Client: The target is a bacterial ribose-5-phosphate isomerase C-terminal domain-containing protein.

Its sequence: MILHALEKVASEKGFSVDNYGMYSAEDQCQLTYVQVGILAAVLLNAGAADYVITGCGTGEGAMLACNSFPGVICGHVEDALDAYTFAQINDGNAIAIPFAKGFGWGGELNLEYIFEKLFAEESGQGYPRERAVPEQRNKRILDEVKK

The starting minibinder: SELRRFQRLARRRGYVIFFDENGNIVRIKRPRRGGDDDDAEDLTPEEILEFRRQMAEEFREENAENGVDDDDDAFLMIVRRR

The two are predicted to dock like this:
Amino acid sequence: MILHALEKVASEKGFSVDNYGMYSAEDQCQLTYVQVGILAAVLLNAGAADYVITGCGTGEGAMLACNSFPGVICGHVEDALDAYTFAQINDGNAIAIPFAKGFGWGGELNLEYIFEKLFAEESGQGYPRERAVPEQRNKRILDEVKK
Amino acid sequence: SELRRFQRLARRRGYVIFFDENGNIVRIKRPRRGGDDDDAEDLTPEEILEFRRQMAEEFREENAENGVDDDDDAFLMIVRRR
């Protein structure tokens, strides 16, 4: 479900998606959210990934773990509004999706909308647009604080 | 720390993780055969996939030994714009 939605939107936007070992729940290497945070930080900071899509049951553990590392700014995203505003206001490079929370009927559409809005525009352009400069300044300050 | 432990695990699989003076991760490389860390090369896309797979296996082994419940499971996908 999640991989298919991401691949569909990435195809439409001209991005490539790499799924590193999450093809099914049956026999893939299972990771705790702390382990996800470590891998996300390594891959993003080393330039091996431009964006990370992660999650756990509530999404909070994955978000907290990711945000424990410099160079990673992870937003908790449940819908397209979260995705768009996080992308434009906070200019992050990771999101955490709560896959145990309401991704039943219509969940594949919700995921498509999330990814469409996450990547709808170049990141960090501000929301509302007149706030772009102070938001970009805060992002740079936050990056320094995390070091 | 947990990051230094991860660095040790990666080294056992033949990967070198470089950090700058502020502790930021700079690179993941694989040493050339017989080379030292200074001769390491950037990972190919295939090597990145294998790196991810191998590190997930290390974590899975730890989780099994420590009795970690599947309820802690998380997923990871990456996006590359090229």

Consultant: Every structure and binding outcome here is a computed prediction, not a laboratory measurement.

Client: What does isoleucine in place of the binder's Arg52 do?

Consultant: Predicted binding is much stronger. Arginine, on the binder's second helix, packs only against target Tyr20. Isoleucine keeps that contact and adds Leu39, Val42 and Leu43 on a target helix. This hydrophobic patch probably suits a compact, nonpolar side chain better than a long, charged one. The variant becomes the baseline.

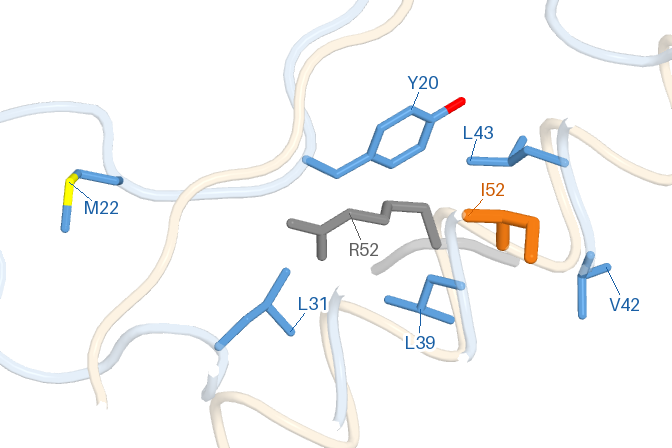
Isoleucine in place of Arg52 near target Tyr20, Leu39, Val42 and Leu43, with the old side chain gray, the new one orange and target residues blue. Throughout, dashed lines are the polar contacts of just the one model drawn; the text counts only contacts that most of the models share.

Client: And valine in place of Glu2, on the binder's first helix?

Consultant: Predicted binding is essentially unchanged. Both side chains rest against target Val34 and Ile38, but valine cannot make glutamate's hydrogen bond to target Gln35. That bond seems dispensable, or its loss is offset. Glu2 stays.

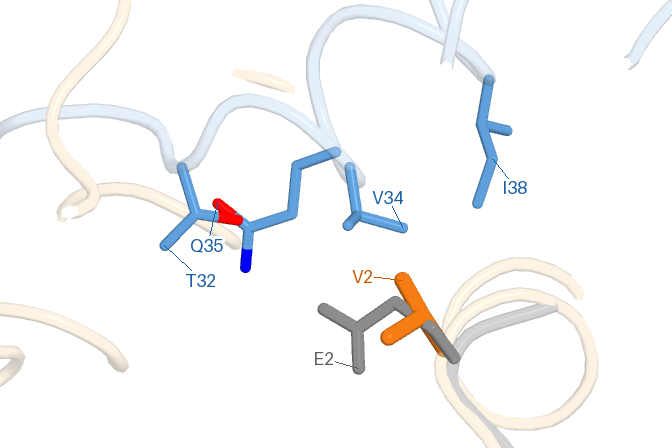
Valine in place of Glu2, with target Val34, Gln35 and Ile38.

Client: What about alanine in place of both Asp73 and Leu76, in the loop before the binder's last strand?

Consultant: The pair outperforms the baseline in silico. Position 73 touches target Gln30 either way. Position 76 gives up target Tyr20, Val36 and Leu39 for Met22, and its backbone hydrogen bond moves from Tyr20 to Met22. Smaller side chains may let the loop settle more comfortably, though neither substitution can be credited alone. Both carry forward.

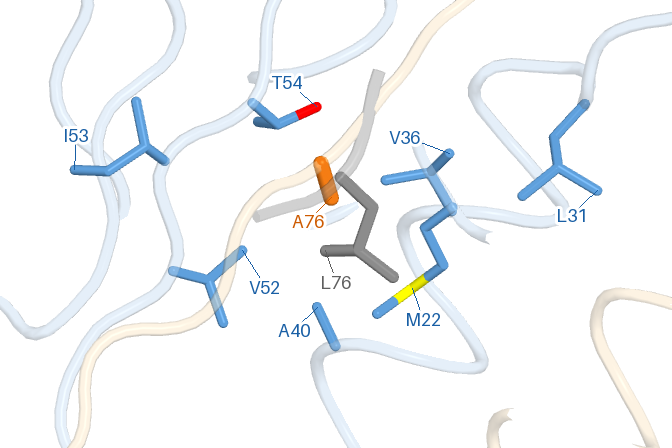
Alanine in place of Leu76, with target Met22, Val36 and Thr54.

Client: How does glutamate in place of Ile52 fare?

Consultant: The predicted effect is strongly negative. Glutamate still lies against target Leu39, Val42 and Leu43, and trades Met22 for Tyr20. Burying a carboxylate among nonpolar groups is likely costly, and a new salt bridge from binder Arg53 to target Asp18 does not rescue it. The baseline keeps isoleucine.

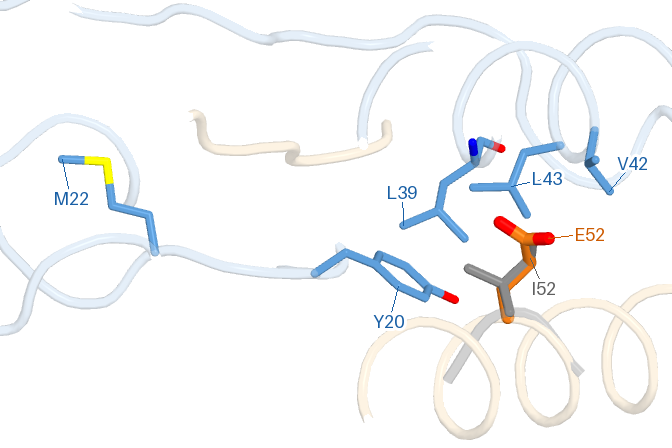
Glutamate in place of Ile52, with target Tyr20, Leu39, Val42 and Leu43.

Client: Suppose the binder has tyrosine in place of both Leu49 and Ile78?

Consultant: That is predicted to weaken binding greatly. On the second helix, Tyr49 stays against target Tyr20 and swaps packing on Ala48 for a hydrogen bond to its backbone. On the last strand, Tyr78 keeps the backbone bond to target Asp18 and reaches target Val52. The binder's first helix loses some contact with target Ile38 and Leu39, so the rings may disturb the fit, but either could be responsible. Neither is kept.

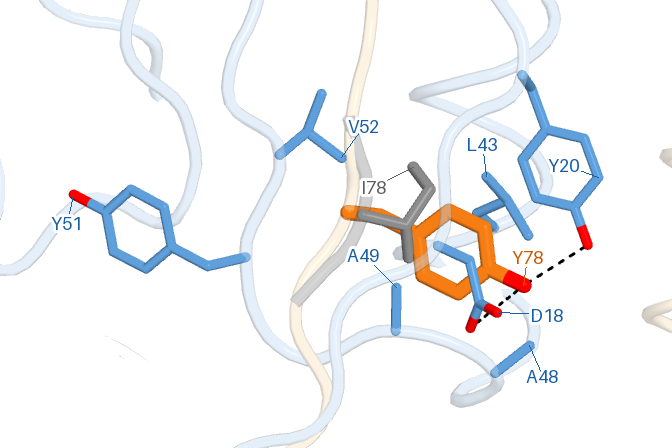
Tyrosine in place of Ile78, with target Asp18, Tyr20, Leu43 and Val52.

Client: And phenylalanine in place of Ile48, with alanine in place of Arg80?

Consultant: This variant underperforms by a wide margin in silico. Binder Phe48 adds target Val42 to its contacts with Ala46 and Ala48. Binder position 80 changes backbone partners, from target Ser16 to Asp50 and Tyr51, and touches Phe15. The ring may be too bulky, or alanine too small for its new site; the contacts do not decide. The baseline stands.

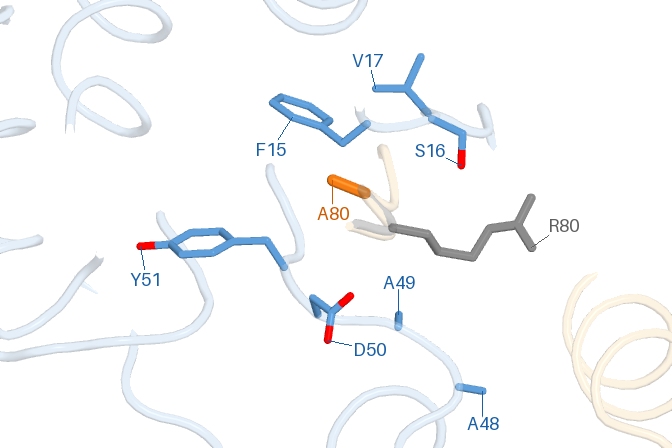
Alanine in place of Arg80, with target Phe15, Ser16, Asp50 and Tyr51.

Client: What comes of arginine in place of Asn24 and leucine in place of Arg81?

Consultant: Predicted binding is reduced. Binder loop position 24 meets target Pro70 as before. Leu81, on the last strand, retains arginine's contacts with target Phe15 and Asp50 and adds Phe119. These contacts do not explain the decline, and both substitutions are dropped.

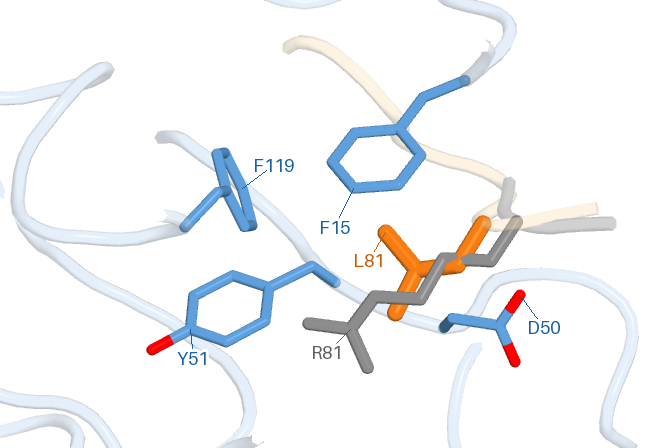
Leucine in place of Arg81, with target Phe15, Asp50 and Phe119.

Client: How about tryptophan in place of Ile52?

Consultant: Predicted binding is far weaker. Tryptophan touches target Tyr20, Leu39 and Leu43 but loses Met22 and Val42, while binder Leu49 and Ala56 lose target contacts too. The broad ring probably fits poorly between the helices, suggesting that size matters here as well as hydrophobicity. Isoleucine remains.

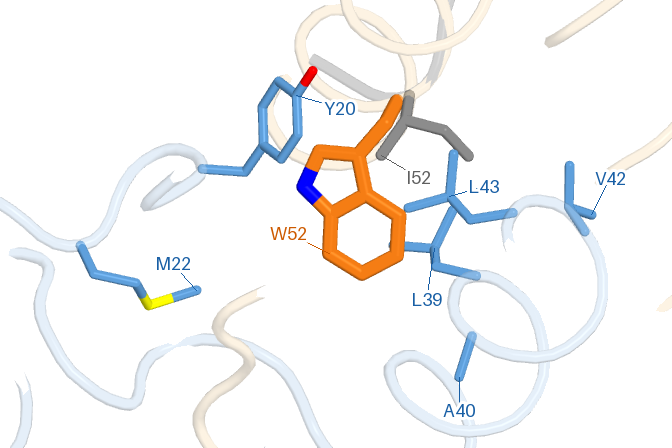
Tryptophan in place of Ile52, with target Tyr20, Leu39, Val42 and Leu43.

Client: And valine in place of Ile52, together with leucine in place of Arg80?

Consultant: The predicted effect is strongly positive. Valine holds on to target Leu39, Val42 and Leu43, exchanging Met22 for Tyr20. Leu80 nestles among target Phe15, Val17, Tyr51 and Phe119, and its backbone pairs with Asp50 and Tyr51 instead of Ser16.

The strand shifts register, so binder Arg81 now pairs with target Ser16, and both it and binder Arg53 form salt bridges with target Asp18. Alanine at 80 makes the same backbone switch, but leucine plausibly fills the largely aromatic pocket better. Valine's share of the gain cannot be separated out. Both enter the baseline.

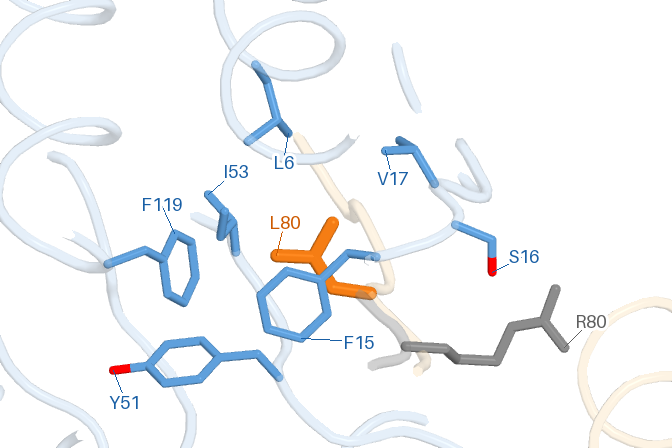
Leucine in place of Arg80, with target Phe15, Val17, Tyr51 and Phe119.

Client: What about valine in place of Ile48 and phenylalanine in place of Arg81?

Consultant: Together they are predicted to weaken binding sharply. Binder Val48 touches target Ala46 and Ala48, just as isoleucine does. Phe81 moves to target Phe15, Tyr51 and Phe119, the pocket Leu80 occupies in the baseline, giving up the Ser16 hydrogen bonds and Asp18 salt bridge. A displaced strand may contribute, although valine could also matter. Neither carries forward.

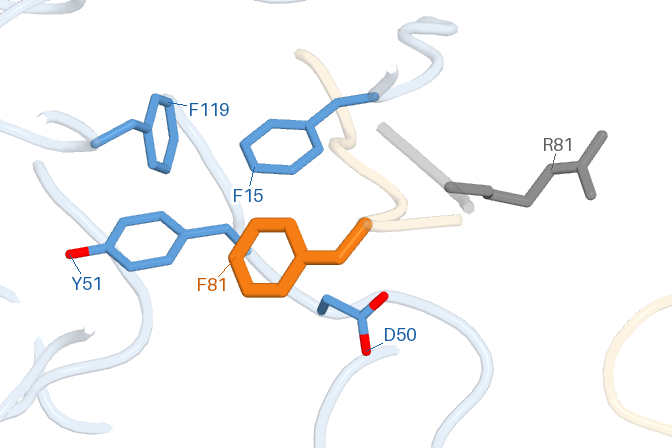
Phenylalanine in place of Arg81, with target Phe15, Asp50, Tyr51 and Phe119, and the old binder overlaid on the new pose.

Client: On the second helix, what of phenylalanine in place of Pro45 and glutamine in place of Asn63?

Consultant: Predicted binding is greatly reduced. Phe45 adds target Gly47 to its Ala48 contact. Gln63 preserves the hydrogen bonds to target Gln35 and the Gln30 backbone, and reaches Cys29. However, binder Arg60 loses its hold on target Tyr20 and Gln30, and binder Val68 leaves target Thr32. Either larger side chain might unseat the helix. The baseline is retained.

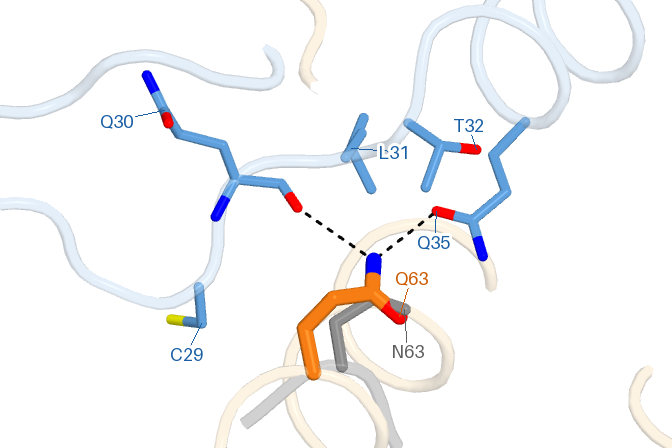
Glutamine in place of Asn63, with target Cys29, Gln30 and Gln35.

Client: And phenylalanine in place of both Ala73 and Arg81?

Consultant: The variant underperforms in silico. Phe73 packs against target Gln30, Leu31 and Thr32, where alanine only grazes the surface, but binder Val68 and Ala74 lose contacts. Phe81 keeps the backbone pairing with target Ser16 and lies against Asp18, with which it cannot form a salt bridge. Either substitution could contribute, and neither is adopted.

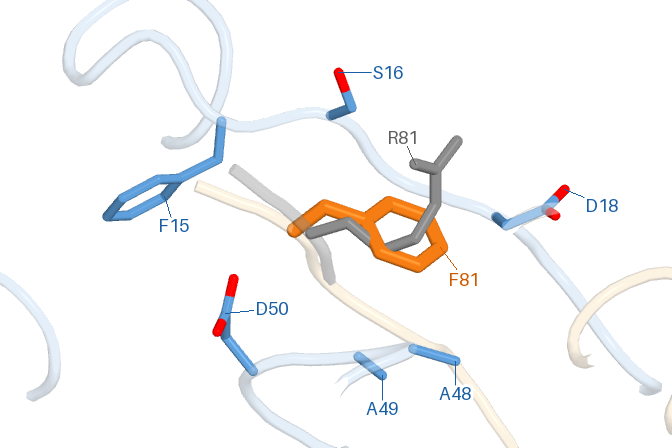
Phenylalanine in place of Arg81, with target Ser16 and Asp18.

Client: What does phenylalanine in place of Arg81 do alone?

Consultant: Predicted binding is weaker. The ring goes to target Phe15, Tyr51 and Phe119, the Ser16 bonds vanish, and neither binder position 81 nor Arg53 bridges to target Asp18. Every variant with a hydrophobic residue at 81 falls short, in either register, which suggests a preference for arginine's polar, charged side chain. Arg81 stays.

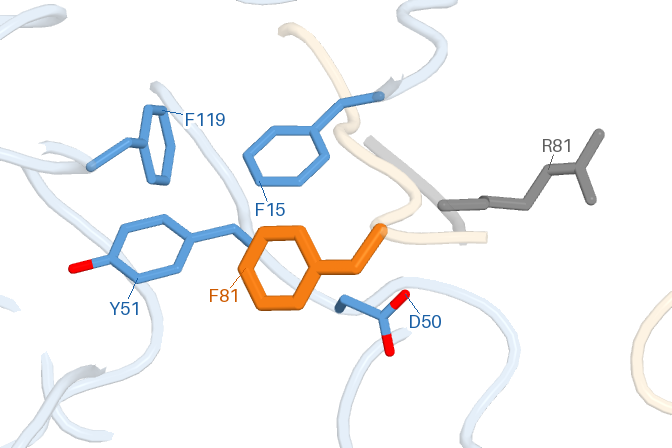
Phenylalanine in place of Arg81, with target Phe15, Asp50, Tyr51 and Phe119, and the old binder superimposed on the new pose.

Client: How does leucine in place of Ala76 turn out?

Consultant: The predicted effect is negative. This loop position now faces target Met22, Thr54 and Phe99, with a backbone hydrogen bond to Thr54. Leucine keeps all that and adds target Ile2 and Ile53. No lost contact accounts for the result, but crowding is possible and would fit the earlier gain that includes alanine here. Ala76 is kept.

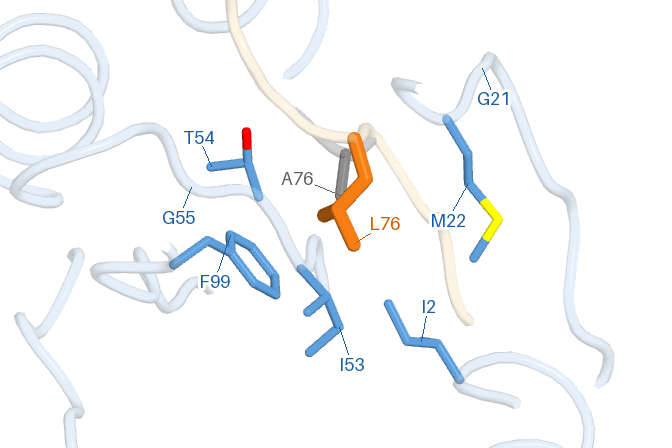
Leucine in place of Ala76, with target Ile2, Met22, Ile53, Thr54 and Phe99.

Client: And threonine in place of the binder's Leu3, with glycine in place of Ala73?

Consultant: Predicted binding is reduced. Leucine on the first helix leans on target Ile38, whereas the shorter, more polar threonine finds no consistent partner. Glycine, like alanine, merely brushes the target around Leu31 and Thr32. Lost packing or a floppier loop could be the cause. The baseline takes neither.

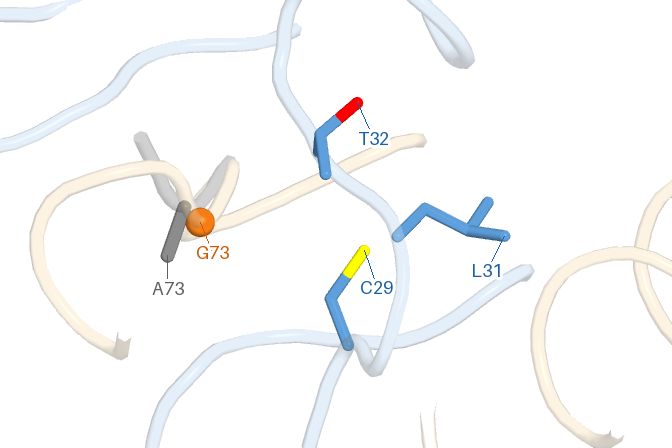
Glycine in place of Ala73, with target Cys29, Leu31 and Thr32.

Client: What about leucine in place of Ile25 and glutamate in place of Arg60?

Consultant: The pair is predicted to weaken binding. In a binder loop, Leu25 sits more firmly on target Val42. On the second helix, Glu60 keeps target Leu31 but loses Gln30 and the hydrogen bond to the Tyr20 backbone. Arginine can donate to a backbone carbonyl and glutamate cannot, a plausible cause that this pair does not isolate. Both are set aside.

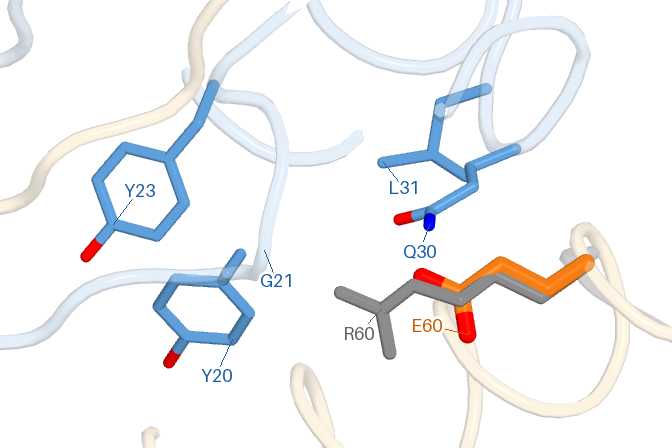
Glutamate in place of Arg60, with target Tyr20, Gln30 and Leu31.

Client: And asparagine in place of Arg82, at the binder's C-terminus?

Consultant: Predicted binding is about the same. Either residue touches target Phe15 and hydrogen-bonds to Asp50 through its own backbone, so the side chain seems to matter little. The baseline keeps arginine.

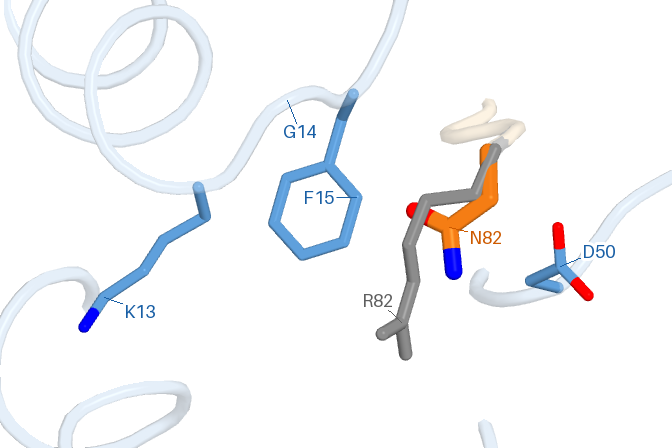
Asparagine in place of Arg82, with target Phe15 and Asp50.

Client: Which design comes out best overall?

Consultant: The one with valine in place of Arg52, alanine in place of Asp73 and Leu76, and leucine in place of Arg80. Its predicted binding is much stronger than the starting design's, and its interface is modelled with confidence.

Its sequence: SELRRFQRLARRRGYVIFFDENGNIVRIKRPRRGGDDDDAEDLTPEEILEFVRQMAEEFREENAENGVDDDDAAFAMIVLRR

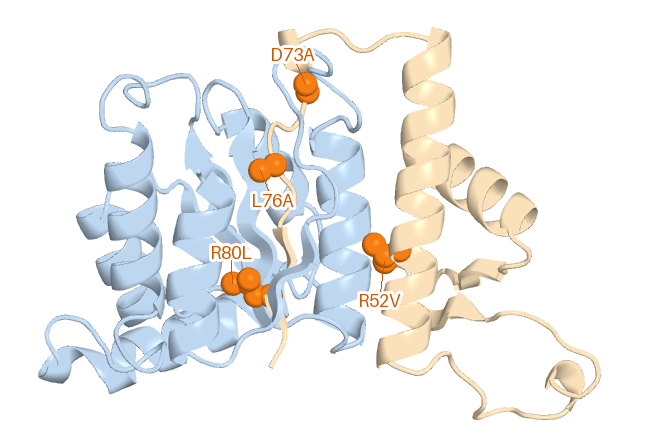
The final complex, with the target pale blue, the binder pale orange and side chains that differ from the start as orange spheres.

Client: So what does this target want from a binder?

Consultant: The predictions favor a compact, branched hydrophobic residue, valine or isoleucine, at binder position 52, against target Leu39, Val42 and Leu43. Binder Leu3, Phe6 and Phe59 extend the nonpolar cover along that target helix.

They also favor a final strand whose backbone pairs with target Ser16 and Asp18 on one side and Asp50, Tyr51 and Ile53 on the other. In the best design, binder Leu80 fills the pocket at target Phe15 and Phe119, while binder Arg81 and Arg53 meet target Asp18. Binder Arg60 and Asn63 supply hydrogen bonds to target loops, and alanine suits 76 and appears to suit 73. Positions 2 and 82 tolerate the alternatives tried.

The models argue against charge or a bulky ring at 52, hydrophobic replacements at 81 and leucine at 76. Variants adding aromatics at 45, 48, 49, 73 or 78 also fall short, though always with another substitution present. Extra contact alone is no guarantee of stronger predicted binding to this target.